# Reshaping a nanobody's interface with a polyketide cyclase family protein

A lone tryptophan, set in a helix, stands out at this binding site among nearby strands and loops rich in aliphatic and charged residues. The target is a Pseudomonadota protein of the polyketide cyclase / dehydrase and lipid transport family, possibly a single domain of it, and the binder is a nanobody. All structures and binding verdicts here came from computation, and none was checked by experiment.

Target sequence: MQSDYPETFEREMGCTVDEWLGWLPAAIGDHPWVRDGDAVRVNLGAGTLTLEWRPLPPRQIALIRLPRLWVRFAFAGVDADMRRRFMRRFDLYMQRGGG

Starting nanobody: QVQLVESGGGLVQAGDSLTLSCAASGRTFRILVMGWFRQHPGKEREFVASILSFNGIIYYADSVKGRFTISRDDVKNMVYLQMNSLKPEDTAVYYCAAYVRFFEIPESKPEWYWGQGTQVTVSS

The two are predicted to dock like this:
């Protein structure tokens, strides 16, 4: 059973901005979207999703430096079922991208 | 939500070889890094080896380079540590570790998960 997604939430991704941007079109899928700076707005029919991101200082773990990316998800006018369906597919495609 | 189980530890003589295995189980996660750490008696855990899942890049601690080899089986979610030319100084509890991100959680960040450890003792 997948968790419900609130209208607004934040994540930390283990990737660079370039990796995130590379994965993002496939993860959004066929939904129209536009980018404005460090954010995108996705048209989900009845409402929208705004994705906003910011790089964080890398995490040093022993000899390994791992990139960190803060990402904010903000749904507007999107019901819980649609949020869950979108995020299920979005996360699947982000996983395919390696992150 | 992630369980790591090490196996393959034991008592061997200096110069012997030993293979450690670690199985990762659970659902709804992506392993970003898998690796091995060890803890000598009375000391802090120290890094041994790691392999990055995305690009396969491998890191070794200087003390084990040329003697230890890390490998993985992505189908079985297994990581292995081949330890050759073992020395008494390699005596330690060896821990499997995984840096993991969960997908089915709205607010998530990568976290380290650890196994229970397996004892390796190398007698002179």
């Amino acid at each position: 059973m997948q968790s419900d997604y609130p209208e607004t939430f934040e994540r930390e991704m283990g990737c660079t901005v370039d990796e995130w941007l590379g994965w993002l079109p496939a993860a959004i899928g066929d939904h129209p979207w536009v980018r404005d700076g460090d954010a995108v707005r996705v048209n989900l029919g009845a409402g929208t999703l705004t994705l906003e991101w910011r790089p964080l200082p890398p995490r040093q773990i022993a000899l390994i430096r791992l990139p960190r990316l803060w990402v904010r998800f903000a749904f507007a006018g999107v019901d819980a079922d649609m949020r869950r369906r979108f995020m299920r597919r979005f996360d699947l495609y982000m996983q395919r991208g390696g992150g | 939500q992630v369980q790591l189980v090490e196996s393959g530890g034991g008592l061997v003589q200096a110069g012997d070889s030993l293979t450690l295995s670690c199985a990762a189980s659970g659902r709804t996660f992506r392993i970003l890094v898998m690796g091995w750490f060890r803890q000598h008696p009375g000391k802090e855990r120290e890094f041994v080896a790691s392999i990055l899942s995305f690009n396969g890049i491998i890191y070794y601690a200087d003390s084990v380079k040329g003697r230890f080899t890390i490998s993985r089986d992505d189908v079985k979610n297994m990581v292995y540590l081949q330890m050759n030319s073992l020395k008494p100084e390699d005596t330690a509890v060896y821990y499997c570790a995984a840096y993991v991100r969960f997908f089915e959680i709205p607010e998530s960040k990568p976290e380290w998960y650890w196994g229970q450890g397996t004892q390796v003792t190398v007698s002179s």

Residues are numbered sequentially along each chain, not by an antibody scheme. Each step made one substitution in the best design so far and was judged against it.

## Step 1: L52F

L52F, in CDR2, was predicted to be helpful. The leucine had no consistent partner, whereas phenylalanine lay against target I64 and L66, while binder V33 lost its contact with the latter. The larger ring probably reached a hydrophobic patch that leucine could not. This became the best design so far.

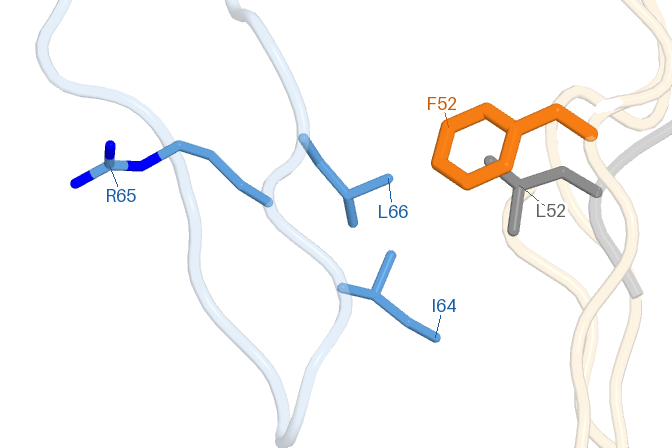
L52F beside target I64, R65 and L66, with the old side chain gray, the new one orange and target residues blue. In every panel, a dashed line is a polar contact in that particular model; some don't hold up in repeat predictions, and the text doesn't count them.

## Step 2: I105G

I105G, in CDR3, was predicted to be harmless, though no improvement. Glycine kept the main-chain hydrogen bond to target R11 and added one to target Y5, while binder F54 lost some packing. The position seemed to work through its backbone. Isoleucine stayed.

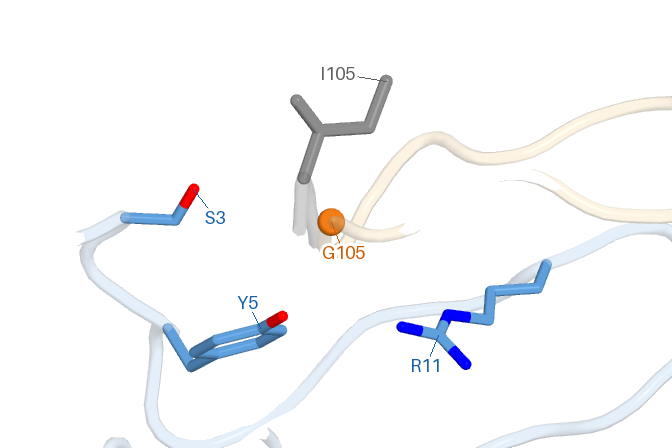
I105G with target S3, Y5 and R11.

## Step 3: W112Y

For W112Y, in CDR3, the prediction was severe harm. Tryptophan had covered target I61, I64 and L66, but with tyrosine the complex could not be modelled reliably. A single ring may be too small to span these aliphatic side chains. Tryptophan was retained.

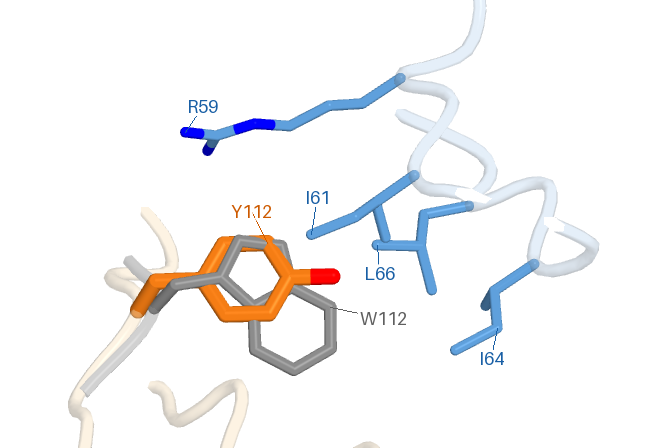
W112Y, laid onto the earlier design's pose, with target R59, I61, I64 and L66.

## Step 4: F103W

F103W, also in CDR3, was predicted to be harmful. Phenylalanine had rested on target D91 and Q95; tryptophan kept those and also reached target R11, M94 and G99. Touching more residues did not mean a better fit, perhaps because the indole crowded the space. The substitution was dropped.

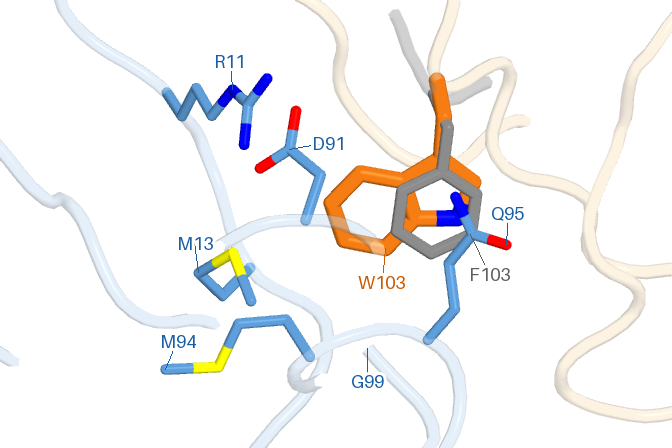
F103W among target R11, M13, D91, M94, Q95 and G99.

## Step 5: W112F

W112F was predicted to be very harmful. Tryptophan's packing on target I61, I64 and L66 again gave way to an uncertain binding arrangement. Since phenylalanine has no hydroxyl, the problem common to both replacements was probably the loss of the broad indole, which stayed in the design.

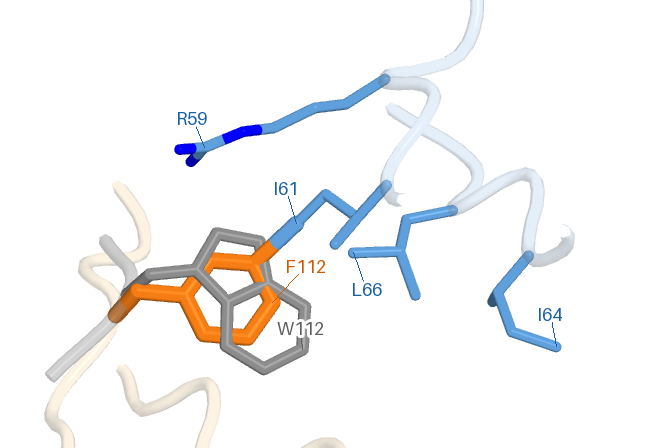
W112F with target R59, I61, I64 and L66.

## Step 6: S50Y

The CDR2 substitution S50Y came out as harmful in the prediction. Serine had touched target I64, and tyrosine extended to target I61 as well. The contacts alone do not explain the decline, though another ring may have crowded a patch already served by binder F52 and W112. Serine was kept.

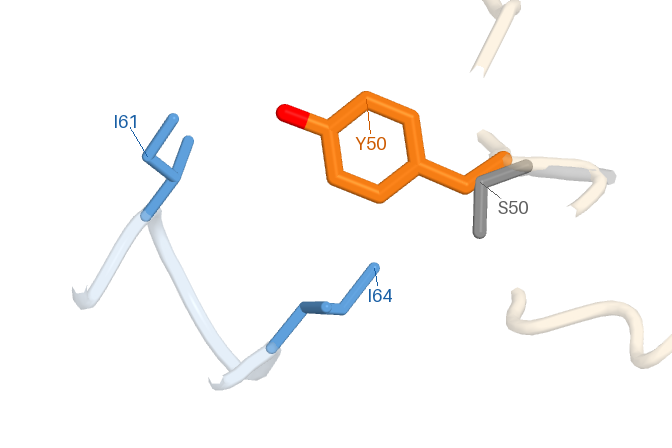
S50Y next to target I61 and I64.

## Step 7: E107R

Reversing a CDR3 charge with E107R was predicted to be harmless and to bring no gain. Both side chains lay against target F9, suggesting that the sign of the charge mattered little here. Glutamate remained.

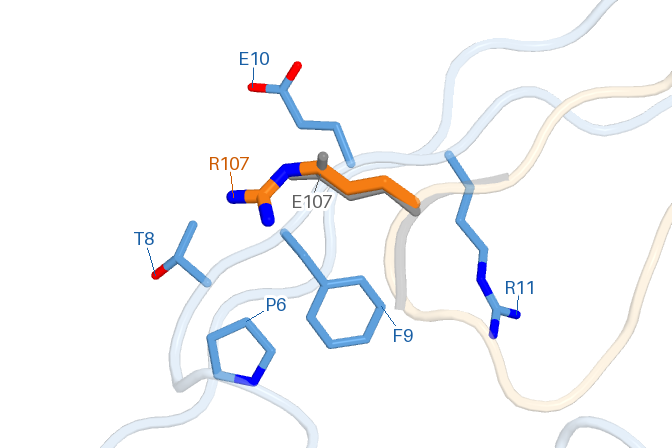
E107R with target P6, T8, F9, E10 and R11.

## Step 8: R101Q

R101Q, in CDR3, was predicted to be helpful. Arginine had packed on target M13 and hydrogen-bonded to the backbone of target G99, but it sat near the positive charge of target R11. Glutamine preserved the packing and bonded instead to the backbone of target E12 and G14. In CDR1, binder R30 and L32 also gained contacts. Relief of repulsion, with hydrogen bonding retained, was a likely reason for the gain, and the substitution was carried forward.

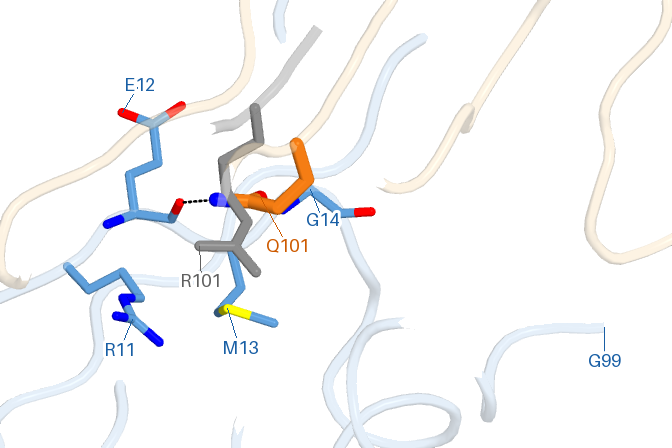
R101Q with target R11, E12, M13, G14 and G99.

## Step 9: Y99L

Y99L, in CDR3, was predicted to do great harm. The binder's tyrosine had leaned on target L66, and with leucine no dependable model of the complex emerged. Hydrophobicity alone was apparently not enough, so tyrosine stayed.

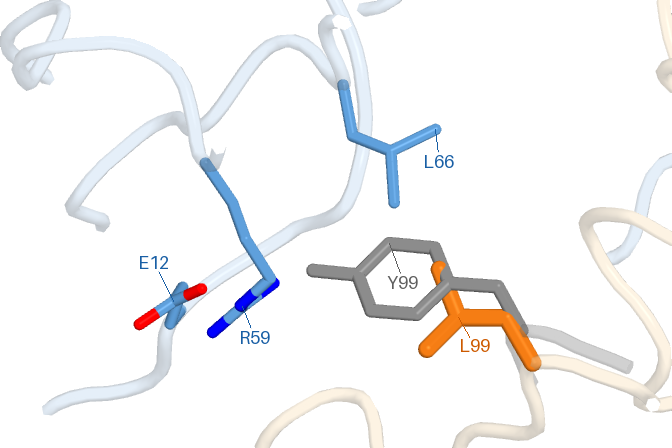
Y99L near target E12, R59 and L66.

## Step 10: R30Q

The prediction for R30Q, in CDR1, was that it would be helpful. Like arginine, glutamine packed against target W23 and Q95, but its hydrogen bond went to the backbone of target M94 instead of Q95. Binder F103 gained main-chain bonds to target Y5 and R11, while binder F54 and Q101 gave up some contacts. The shorter amide may have let the loops settle more favorably. It joined the best design so far.

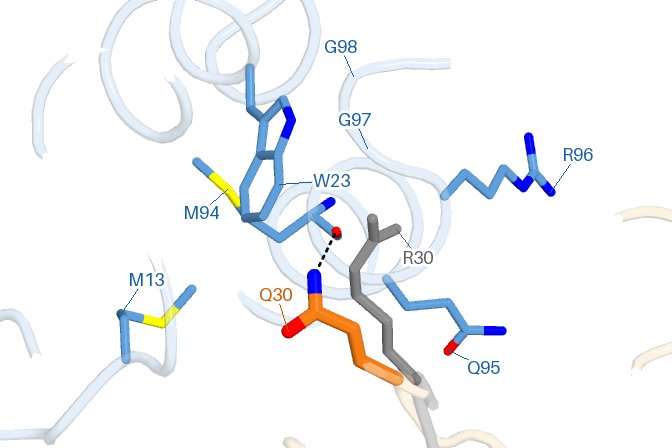
R30Q with target M13, W23, M94, Q95, R96, G97 and G98.

## Step 11: Y99F

Y99F was predicted to be very harmful. Phenylalanine still packed on target L66 and added target R59, although binder F103 lost its bond to target Y5. The contacts hardly account for so large a drop. Together with the leucine result, it suggested a role for the hydroxyl, perhaps in holding the loop's shape. Tyrosine was kept.

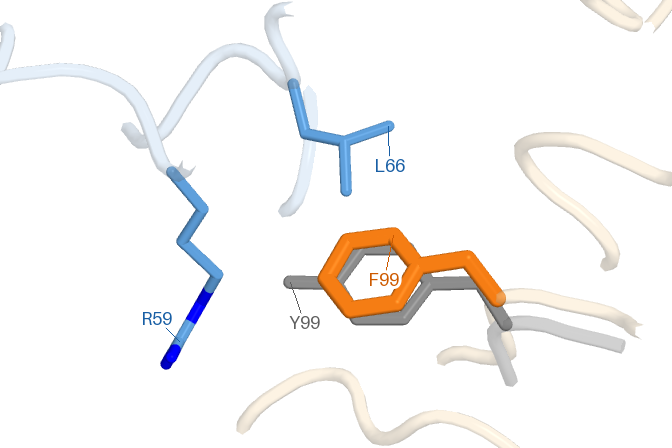
Y99F beside target R59 and L66.

## Step 12: F29G

In CDR1, F29G was predicted to be helpful. Phenylalanine had only grazed target Q95, whereas glycine hydrogen-bonded to it through the main chain. Binder E104 and P110 lost their contacts with target S3 and E12, respectively. Glycine's flexibility may have allowed a better approach to the helix, and the substitution was adopted.

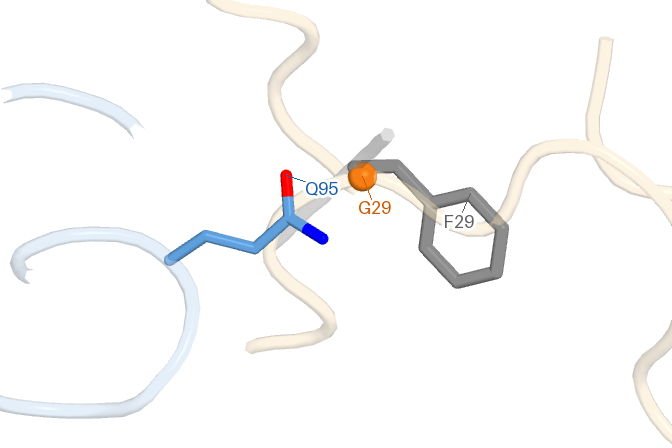
F29G next to target Q95.

## Step 13: Q30G

Q30G, one position along, was predicted to be severely harmful. The packing on target W23 and the bond to the backbone of target M94 disappeared, leaving only a faint touch on target Q95. Binder F103 also lost its main-chain bonds. Unlike its neighbor, this position appeared to need a side chain, and glutamine remained.

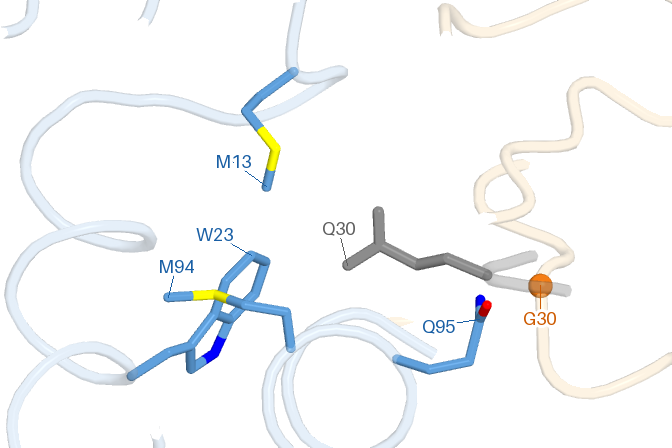
Q30G with target M13, W23, M94 and Q95.

## Step 14: Y59M

Y59M, in CDR2, was predicted to be harmless but essentially neutral. Methionine packed against target L63, which tyrosine had merely brushed. That contact, probably peripheral, brought no clear advantage and was not carried forward.

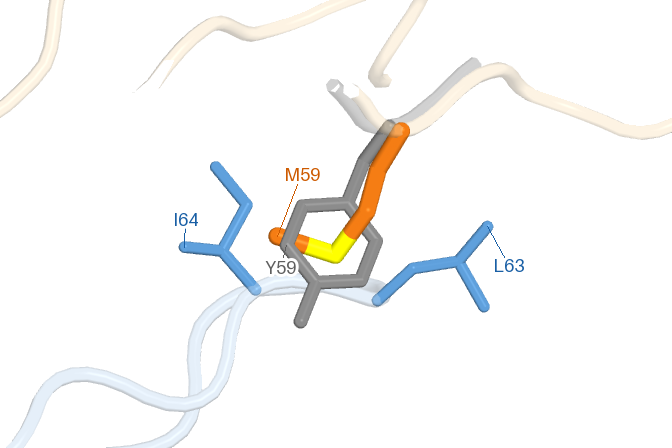
Y59M near target L63 and I64.

## Step 15: Q30Y

With Q30Y, the predicted effect was strongly harmful. Tyrosine kept contact with target Q95 but left target W23 and M94 for the terminal G98 and G99, bonding to the backbone of G98. Both glycine and tyrosine had lost the tryptophan contact, suggesting that a slim, flexible polar side chain fitted best. Glutamine was retained.

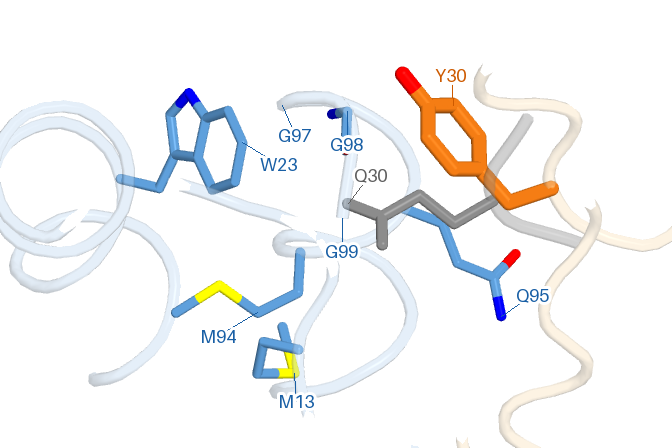
Q30Y with target M13, W23, M94, Q95, G97, G98 and G99.

## Step 16: F103S

F103S was predicted to be very harmful. By now phenylalanine nestled among target R11, M13, D91, M94 and Q95, with main-chain bonds to target Y5 and R11. Serine held only the bond to R11 and the packing on D91. It probably underfilled a space that tryptophan had overfilled, and phenylalanine stayed.

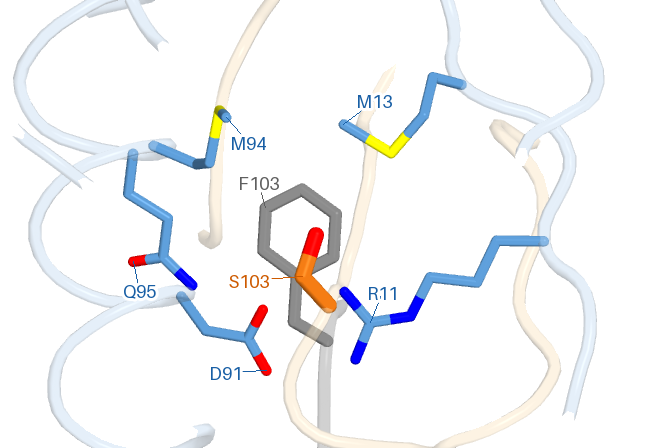
F103S among target R11, M13, D91, M94 and Q95.

## Step 17: F52Y

Adding a hydroxyl through F52Y was predicted to be harmful. The ring left target I64 and L66 to pack against and hydrogen-bond with target E19. As with the original leucine, the hydrophobic patch went without this position's cover, and the new bond apparently could not compensate. Phenylalanine was kept.

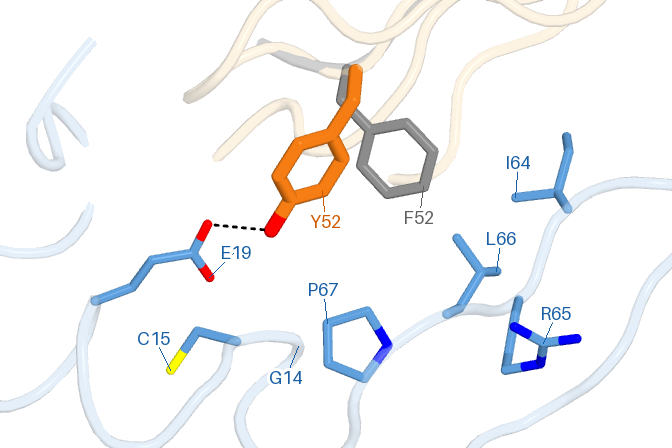
F52Y with target G14, C15, E19, I64, R65, L66 and P67.

## Step 18: P106A

P106A, in CDR3, was predicted to be harmless, leaving the interface about as good as before. Alanine lost the contact with target P6 but kept the packing on target Y5 and F9 and the main-chain bond to target R11. The proline ring seemed dispensable, but without a gain it was left in place.

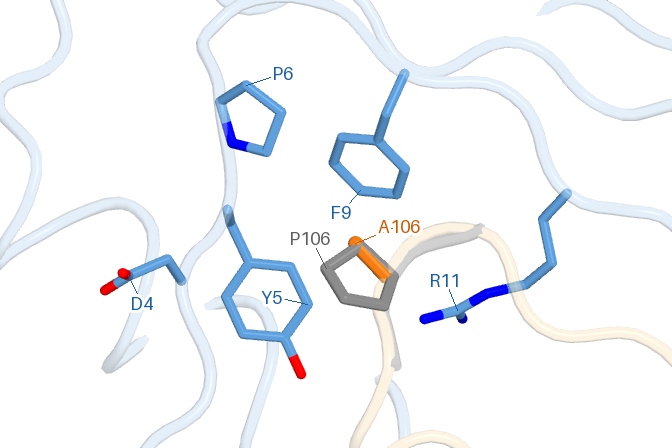
P106A with target D4, Y5, P6, F9 and R11.

## The resulting design

The best design overall carried F29G/R30Q/L52F/R101Q. Its interface was modelled with confidence and was predicted to be far better than the starting one.

Final nanobody: QVQLVESGGGLVQAGDSLTLSCAASGRTGQILVMGWFRQHPGKEREFVASIFSFNGIIYYADSVKGRFTISRDDVKNMVYLQMNSLKPEDTAVYYCAAYVQFFEIPESKPEWYWGQGTQVTVSS

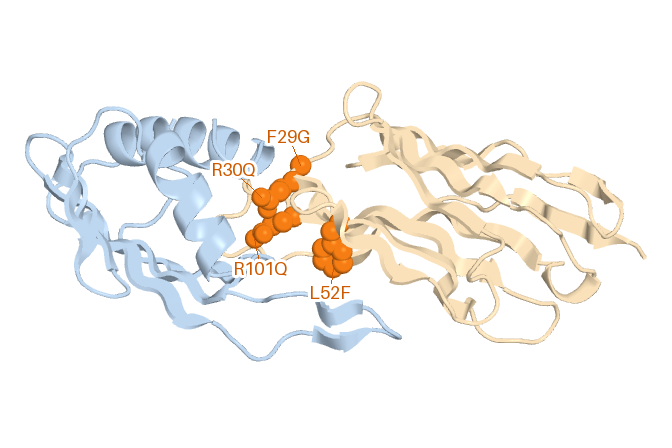
The whole final complex, with the target pale blue, the binder pale orange and side chains that differ from the start as orange spheres.

## What this target wants from a binder

At the hydrophobic patch of target I61, I64 and L66, the predictions favored tryptophan at binder position 112, phenylalanine at 52 and tyrosine at 99, with serine left at 50. Even close aromatic relatives were poor replacements.

Around target M94 and Q95, they favored phenylalanine at binder position 103, glycine at 29, and glutamine at 30, where it also reached target W23. Beside the strand carrying target R11 and E12, they preferred neutral glutamine to arginine at binder position 101. Binder positions 59, 105, 106 and 107 each tolerated the one replacement tried.

The predictions argued against placing positive charge near target R11, shrinking the side chains at binder positions 30, 103 or 112, and adding bulk at 30, 50 or 103 just to touch more of the target.